The starting design is a 90-residue helical minibinder, modelled against a DUF86 domain-containing protein from Anaerovibrio. All structures and outcomes here come from structure prediction, and none is a laboratory measurement.

Target sequence: MERLMQRVGLAQKAIGKLLELSCKKDYTEIERDALIQRFEFSYELIWKCAKDYLRVHDGIDSASPRRVIRDCREVGILDEQEVKLALQMSDDRNLTVHTYDEAFAEVLAGRISDYAVFLHTWLERIMEELCLR

Starting binder sequence: MSKKVSIEDFFFVPFDEKIEYLIEFLEDDEYDDDELLAAFELGLAYIKAAKKADPKTLNKFEDEFERVENSDDIQAFRKKMLAYAKSLKQ

In silico complex, binder last:
Amino acid sequence: MERLMQRVGLAQKAIGKLLELSCKKDYTEIERDALIQRFEFSYELIWKCAKDYLRVHDGIDSASPRRVIRDCREVGILDEQEVKLALQMSDDRNLTVHTYDEAFAEVLAGRISDYAVFLHTWLERIMEELCLR
Amino acid sequence: MSKKVSIEDFFFVPFDEKIEYLIEFLEDDEYDDDELLAAFELGLAYIKAAKKADPKTLNKFEDEFERVENSDDIQAFRKKMLAYAKSLKQ
Repeated sequence: MERLMQRVGLAQKAIGKLLELSCKKDYTEIERDALIQRFEFSYELIWKCAKDYLRVHDGIDSASPRRVIRDCREVGILDEQEVKLALQMSDDRNLTVHTYDEAFAEVLAGRISDYAVFLHTWLERIMEELCLR
Repeated sequence: MSKKVSIEDFFFVPFDEKIEYLIEFLEDDEYDDDELLAAFELGLAYIKAAKKADPKTLNKFEDEFERVENSDDIQAFRKKMLAYAKSLKQ
């Protein structure tokens, strides 16, 4: 519990930095690259928070982000529409690993504000569950 | 003047400089367990996001971190994490 709460606190700081930058209307190339890096970092911290929550409170040991997202549906943290967005987000995150170019960077940057809001919501759902349990 | 780098400052460090910051943090053996656990968490998340690591090696460190969280092996893992971070600086 205390360790999971620490993880949540670290993720809150990361998503805060992402949300600060995701509010801009126009990005320089440097700002866009920073935006994508903050997204990748927040993504890693938040899905790991969800993974840890599922392990500690539901006995579910999920090995991948996609599995964690679907298990969050099964336990009620995410609804079906949120799962669809989260899986799209996971696909885009995987593309940053394998196929990163200027055209994809612009496409991804256009999606990050929605992903940032989702990541924040997901983290808040985990916090809400910790308060109810 | 005794001024420890703070793990919270990690969030403000440019992404391409975070590995150096992590190394500086981990070289100090006087941080408490909570500070070290935070550094391990942020360090592994950064390494994975930065795409600098062999996935099998990273998975082994992530698995070991999960075991260390509830044990007296935190300082031993600090030394392993430090060596790992240094190997990725190249």

The binder meets a mostly helical face of the target. From binder helix 1 and the following loop, Phe10, Phe11, Phe12 and Phe15 lie across target Leu10, Lys13, Ala14, Lys17, Gln37 and Phe41. Binder helix 3 runs alongside, setting Ala38, Leu42 and Ala45 against the patch formed by target Leu10, Phe41 and Leu45. Around this patch, binder glutamates pair with target Arg3, Arg7, Lys13, Lys48 and Lys51, and binder lysines with target Glu40 and Glu44. Each mutant is compared with the working design, the best so far, which is initially the starting design. All changes are to the binder.

For the p.Leu42Lys mutant, the prediction is far weaker binding. Binder Leu42, in helix 3, normally nestles among target Leu10, Phe41 and Leu45, and with lysine there the model cannot place the binder reliably. The likely cause is the cost of burying a charge among nonpolar side chains.

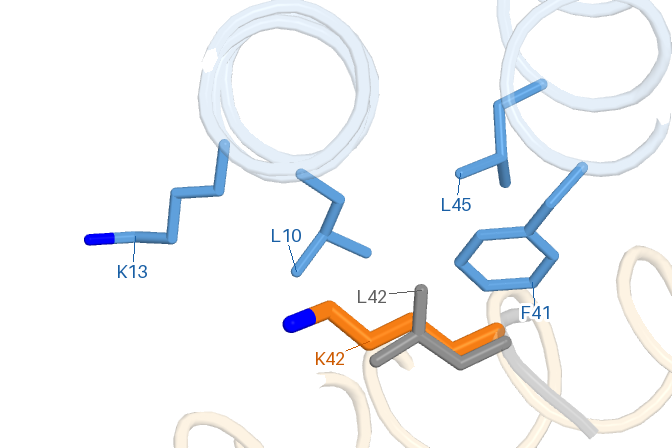
The p.Leu42Lys change overlaid on the working design's pose near target Leu10, Phe41 and Leu45, with the old side chain gray, the new one orange and target residues blue. Each close-up shows one of several predicted models, with close polar atoms joined by dashes; the discussion ignores those that don't recur across predictions.

With p.Lys51Arg in place, the binder is expected to bind about as well as before. Binder Lys51, in the loop after helix 3, forms a salt bridge with target Glu40 and rests against target Thr96. Arginine keeps the salt bridge but loses the Thr96 contact, so either positive side chain appears to serve. The change is not retained.

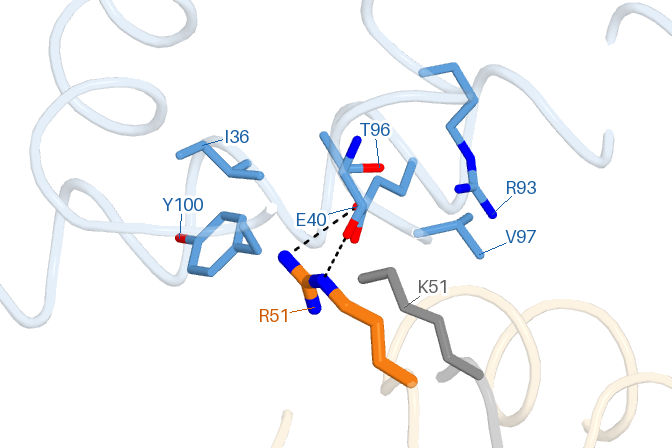
The p.Lys51Arg change with target Glu40, Arg93, Thr96, Val97 and Tyr100.

Engineered into the working design, p.Tyr46Phe, p.Lys48Glu and p.Lys51Arg are predicted to loosen binding greatly, leaving no dependable pose. Binder Tyr46 only grazes target Phe41, and arginine at 51 is tolerated alone. Suspicion therefore falls on binder position 48 in helix 3, where a salt bridge to target Glu44 would become a meeting of like charges. Removing the original lysine's closeness to target Lys48 apparently does not compensate, although this change is not tested alone.

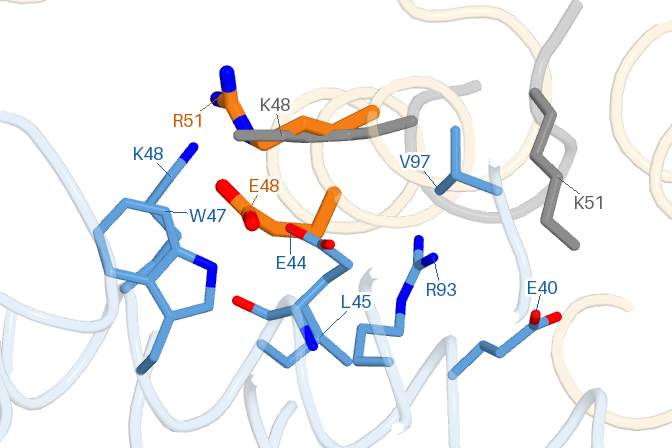
The p.Lys48Glu and p.Lys51Arg changes overlaid on the working design's pose near target Glu40, Glu44, Lys48 and Arg93.

For the mutant carrying p.Phe11Ile and p.Phe15Thr, the prediction is weaker binding. Binder Phe11 spans target Leu10, Lys13, Ala14 and Phe41, whereas isoleucine reaches only Leu10 and Lys13. Threonine at binder position 15 stays against target Gln37 and adds a hydrogen bond to it. Binder Tyr46 gains contact with target Phe41, but binder Ala38 and Glu41 leave target Leu10. The new contacts seem not to repay the lost nonpolar coverage.

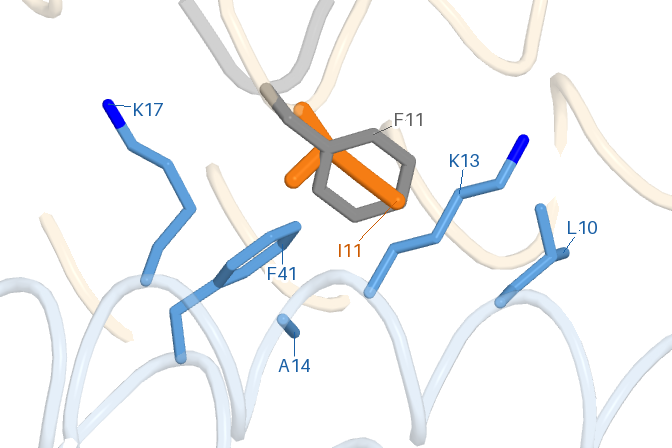
The p.Phe11Ile change with target Leu10, Lys13, Ala14 and Phe41.

With p.Phe11Arg in place, the binder is expected to bind far less well, and its placement becomes uncertain. This single change replaces the ring that covers target Leu10, Ala14 and Phe41 with a positive group. The site is probably too nonpolar for it, and nearby target Lys13 and Lys17 may repel it.

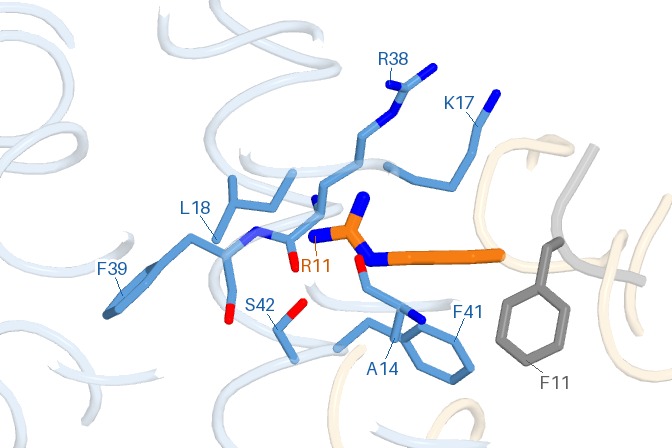
The p.Phe11Arg change overlaid on the working design's pose near target Ala14, Lys17, Arg38 and Phe41.

Introduced together, p.Glu62Arg and p.Glu66Gln are predicted to loosen binding sharply, and no reliable complex emerges. In helix 4, binder Glu62 pairs with target Lys48 and binder Glu66 with target Lys51. One negative charge is reversed and the other removed, which presumably leaves this helix poorly matched to the target's lysines.

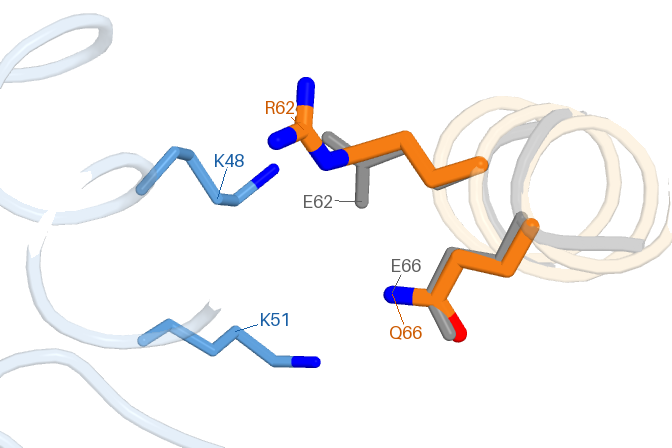
The p.Glu62Arg and p.Glu66Gln changes overlaid on the working design's pose near target Lys48 and Lys51.

For the mutant carrying p.Glu41Leu and p.Ala49Ser, both in helix 3, the prediction is much weaker binding. Leucine keeps the packing of binder Glu41 against target Arg7 and Leu10, but loses target Leu45 and the salt bridges to target Arg3 and Arg7. Serine only brushes target Glu40, on which binder Ala49 rests. Binder Glu69 also loses those arginines, and binder Glu66 leaves target Lys51 and nears target Asp52. New contacts from binder Phe65 and Val68 to target Arg3 appear to be poor compensation for the lost charge pairs.

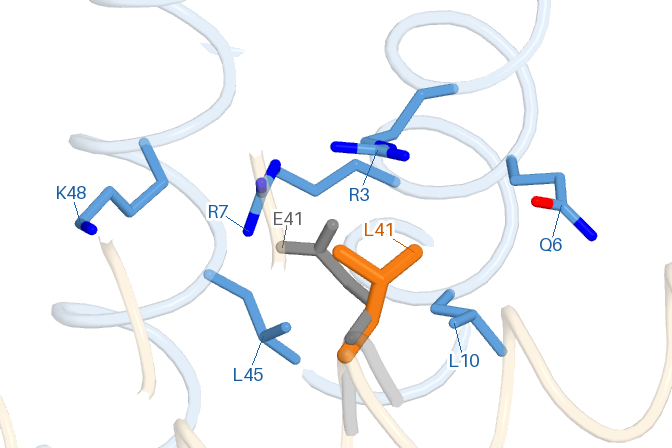
The p.Glu41Leu change with target Arg3, Arg7, Leu10 and Leu45.

With p.Glu8Phe and p.Phe11Met in helix 1, the binder is expected to bind less well. The new ring at binder position 8 lies against target Leu10 and Lys13, at the price of the salt bridge to Lys13. Methionine keeps target Lys13 and Ala14 but loses Leu10 and Phe41, as does binder Leu42, and binder Glu41 parts from target Arg3. Although binder Lys18 and Tyr46 now touch target Phe41, the relocated ring does not seem to reproduce the original fit.

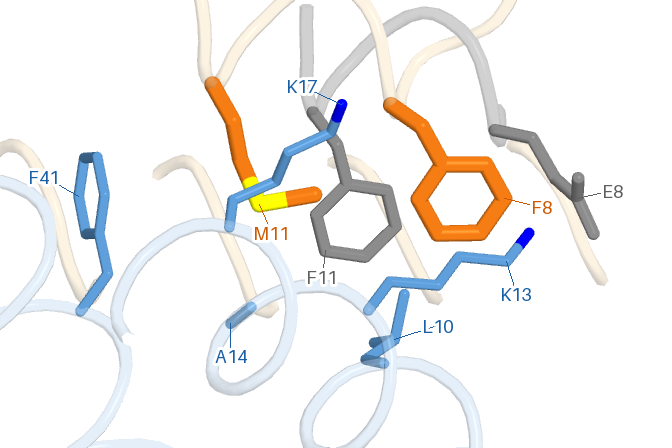
The p.Phe11Met and p.Glu8Phe changes with target Leu10, Lys13, Ala14 and Phe41.

Engineered into the working design, p.Glu8Tyr, p.Glu41Gln and p.Glu66Gln are predicted to loosen binding severely, with no trustworthy pose. These glutamates pair, respectively, with target Lys13, with target Arg3 and Arg7, and with target Lys51. Neutral replacements can form hydrogen bonds but not salt bridges, so the combined loss of charge is a plausible cause.

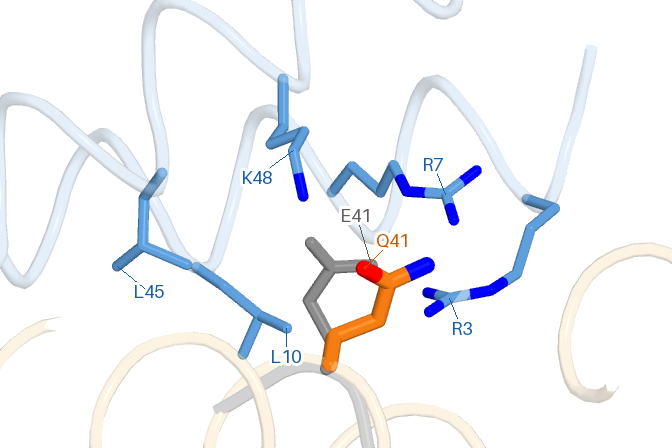
The p.Glu41Gln change overlaid on the working design's pose near target Arg3, Arg7, Leu10 and Lys48.

For the mutant carrying p.Ala38Leu and p.Leu42Ile, the prediction is far weaker binding and an unresolved binding mode. Binder Ala38 and Leu42 both meet target Leu10, and Leu42 also meets target Phe41 and Leu45. Both replacements are nonpolar, which points to shape: leucine may crowd position 38, or isoleucine, branched close to the backbone, may fit position 42 poorly.

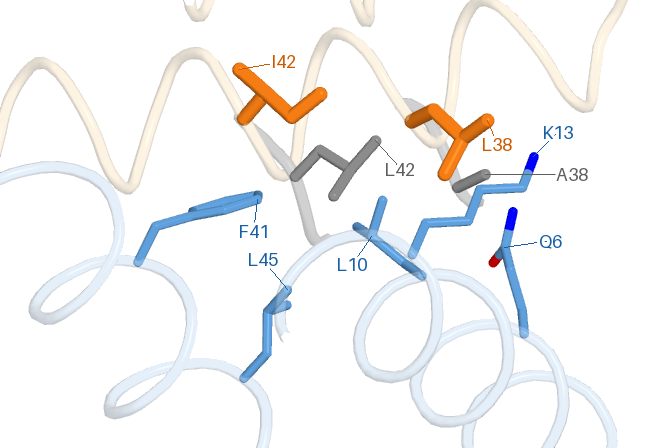
The p.Leu42Ile and p.Ala38Leu changes with target Gln6, Leu10, Phe41 and Leu45.

With p.Ala49Thr in place, the binder is expected to bind better, and this mutant becomes the working design. Like alanine, threonine at this helix 3 position rests against target Glu40, and its extra bulk may fill the space more fully. Elsewhere, binder Glu66 trades target Lys51 for Arg7 and nears target Asp52, while binder Glu41 and Glu69 release target Arg3. These mixed shifts do not clearly explain the gain.

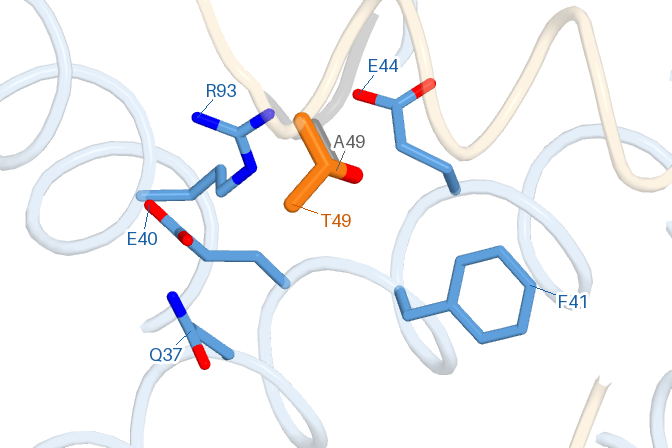
The p.Ala49Thr change with target Gln37, Glu40, Phe41 and Glu44.

Introduced together into helix 3, p.Asp34Tyr, p.Ala38Ile and p.Glu41Ser are predicted to loosen binding greatly, and the model finds no convincing placement. Binder Asp34 makes a backbone hydrogen bond to target Gln6, and binder Ala38 touches target Leu10. Larger residues may crowd these sites, while serine cannot keep the salt bridge from binder Glu41 to target Arg7.

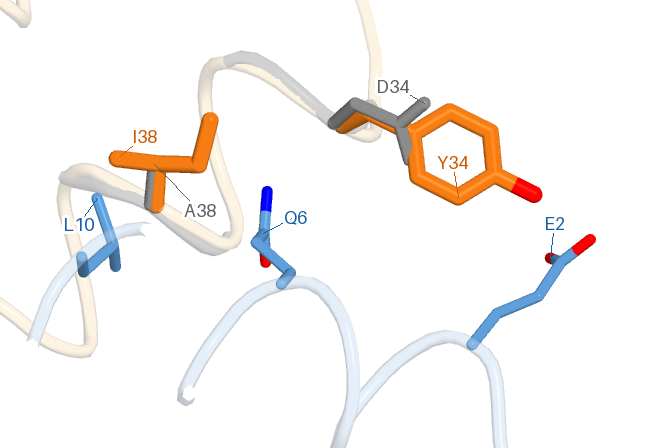
The p.Asp34Tyr and p.Ala38Ile changes overlaid on the working design's pose near target Glu2, Gln6 and Leu10.

For the mutant carrying p.Phe11Glu, p.Phe12Gln and p.Leu37Asn, the prediction is much weaker binding, without a settled pose. In the working design, binder Phe12 only skims target Lys17, and binder Leu37 skims target Arg3 and Gln6. The likeliest cause is thus position 11, where a charge replaces the ring over target Leu10, Ala14 and Phe41, although the other changes may contribute.

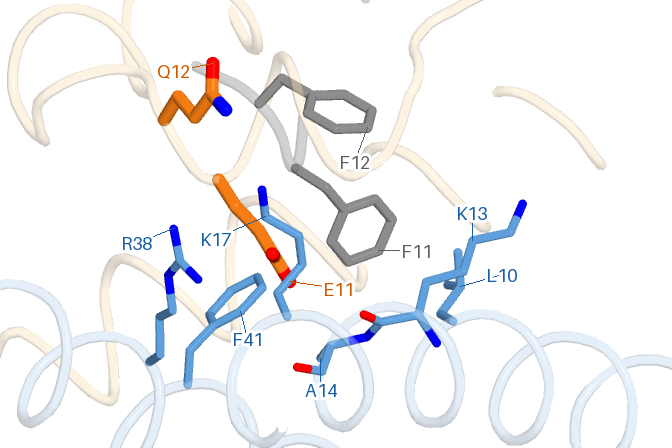
The p.Phe11Glu and p.Phe12Gln changes overlaid on the working design's pose near target Leu10, Lys13, Ala14, Lys17 and Phe41.

With p.Glu64Asp in place, the binder is expected to bind about the same. Neither side chain at this helix 4 position makes lasting contact with the target, and the charge is conserved. A salt bridge between binder Lys51 and target Glu40 reappears without evident benefit, and the change is not retained.

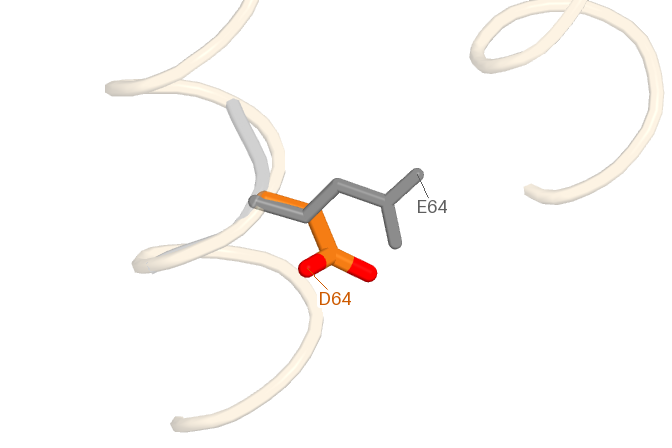
The p.Glu64Asp change, with no target residue near enough to be drawn.

Engineered into the working design, p.Phe11Thr, p.Phe12Trp and p.Ala45Tyr are predicted to loosen binding sharply, leaving the pose in doubt. Threonine is probably too small to cover the surface beneath binder Phe11, and tyrosine may be too large where binder Ala45 sits against target Phe41 and Leu45. The effect of tryptophan at binder position 12, near target Lys17, cannot be separated from these.

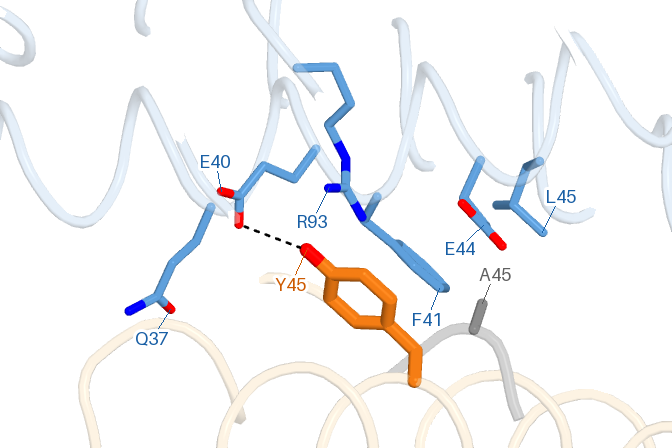
The p.Ala45Tyr change with target Glu40, Phe41, Glu44 and Leu45.

For the mutant carrying p.Phe15His and p.Glu62Tyr, the prediction is weaker binding. Binder Phe15 by now touches both target Gln37 and Phe41, and the more polar histidine keeps only Gln37. Tyrosine at binder position 62 exchanges the salt bridge to target Lys48 for a hydrogen bond to target Glu44. Binder Phe11 also shifts from target Leu10 to Lys17. Lost packing, lost charge pairing or both could be responsible.

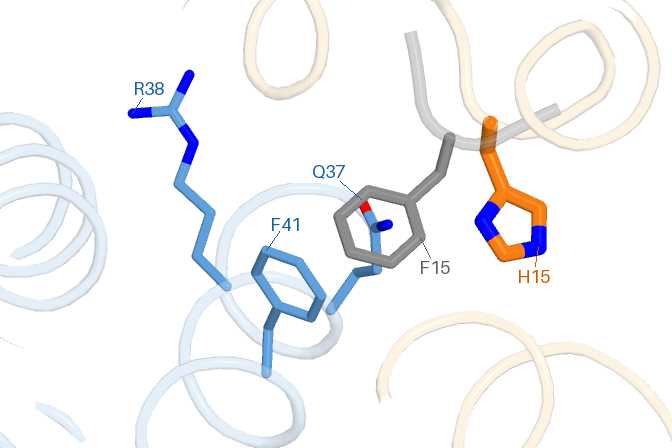
The p.Phe15His change with target Gln37, Arg38 and Phe41.

With p.Glu8Asn, p.Ile19Leu and p.Lys51Arg in place, the binder is expected to bind better, and all three are carried into the working design. Asparagine replaces the salt bridge to target Lys13 with a hydrogen bond, while binder position 19, in helix 2, stays off the interface. Arginine keeps the hydrogen bond that binder Lys51 now makes to the backbone of target Thr96, packs against Thr96 instead of Val97, and restores the salt bridge to target Glu40. This may help, but the same change made little difference alone in the starting design, so credit remains with the combination.

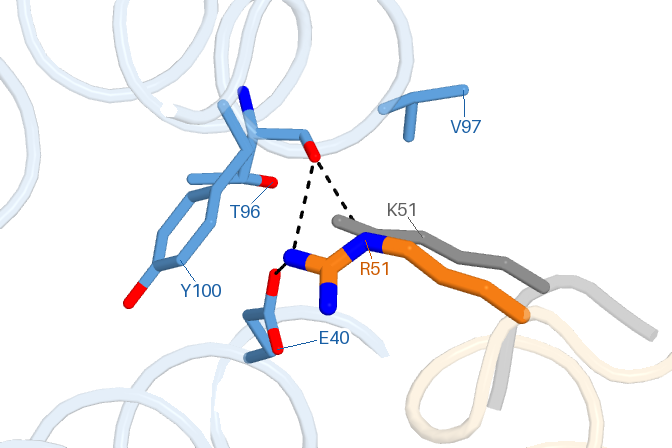
The p.Lys51Arg change with target Glu40, Thr96, Val97 and Tyr100.

Introduced together into helix 3, p.Asp34Ser and p.Ala50Met are predicted to tighten binding, and both join the working design. Serine keeps the backbone hydrogen bond to target Gln6 and adds a side-chain one, while binder Lys48 gains a backbone hydrogen bond with target Arg93. Binder position 50 has no persistent target contact before or after. The new hydrogen bonds may explain the gain, but an indirect effect of methionine is not excluded.

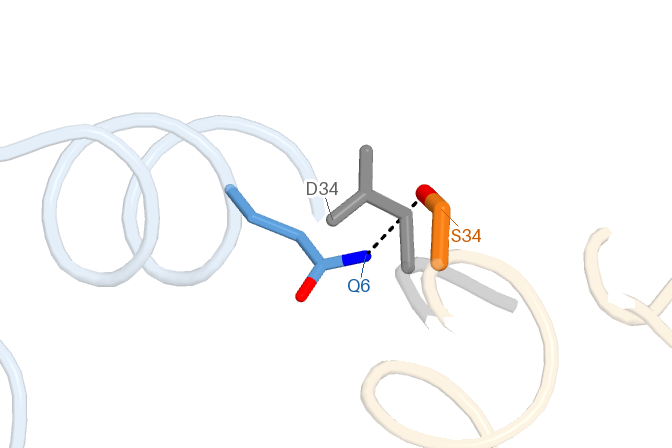
The p.Asp34Ser change with target Gln6.

For the mutant carrying p.Phe11Met and p.Arg51Lys, the prediction is weaker binding. Methionine here reaches the same target residues as phenylalanine (Leu10, Lys13, Ala14 and Phe41), though a flexible chain may fit them less snugly than a ring. Lysine keeps the hydrogen bond to the backbone of target Thr96 but loses arginine's salt bridge to target Glu40 and its packing against target Tyr100. Either change could account for the decline, and neither is retained.

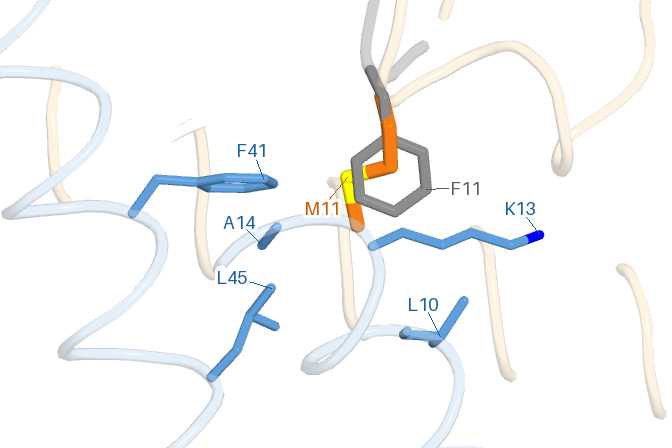
The p.Phe11Met change with target Leu10, Lys13, Ala14 and Phe41.

The best design overall carries p.Glu8Asn, p.Ile19Leu, p.Asp34Ser, p.Ala49Thr, p.Ala50Met and p.Lys51Arg. Its interface is modelled with confidence, and it is predicted to bind far better than the starting design.

Final binder sequence: MSKKVSINDFFFVPFDEKLEYLIEFLEDDEYDDSELLAAFELGLAYIKTMRKADPKTLNKFEDEFERVENSDDIQAFRKKMLAYAKSLKQ

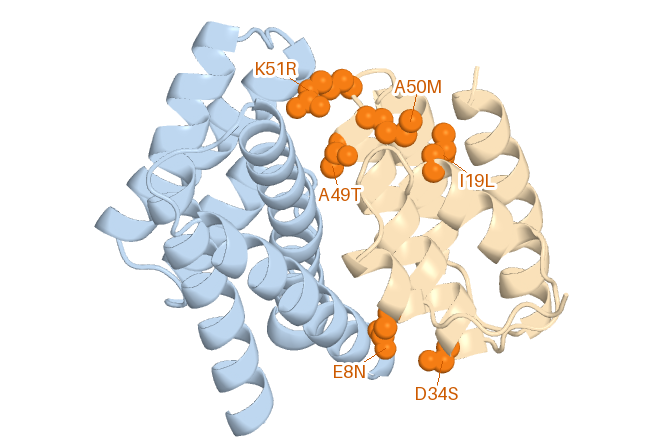
The final complex, with the target pale blue, the binder pale orange and side chains that differ from the start as orange spheres.

The predictions favor a closely fitted nonpolar center over target Leu10, Ala14, Phe41 and Leu45. Binder Phe11 and Leu42 carry it, and a positive charge at either position is strongly disfavored. Every mutant that replaces Phe11 fares worse, though most include other changes. Combined changes also suggest keeping phenylalanine at binder position 15 and small side chains at 38 and 45. Threonine is favored over alanine at binder position 49, beside target Glu40 and Phe41, and is the only improvement traced to a single change.

Around this center, the predictions favor complementary charge, mainly on the evidence of combined changes. The preferred arrangement has glutamates at binder positions 41, 62 and 66 facing target Arg7 and Lys48, lysine at binder 48 facing target Glu44, and a positive residue at binder 51, arginine in the best design, facing target Glu40. Small neutral hydrogen-bonding residues are accommodated at binder positions 8 and 34, beside target Lys13 and Gln6. The models argue against burying charge in the center, enlarging its closely packed alanines, and reversing or stripping away the surrounding charges.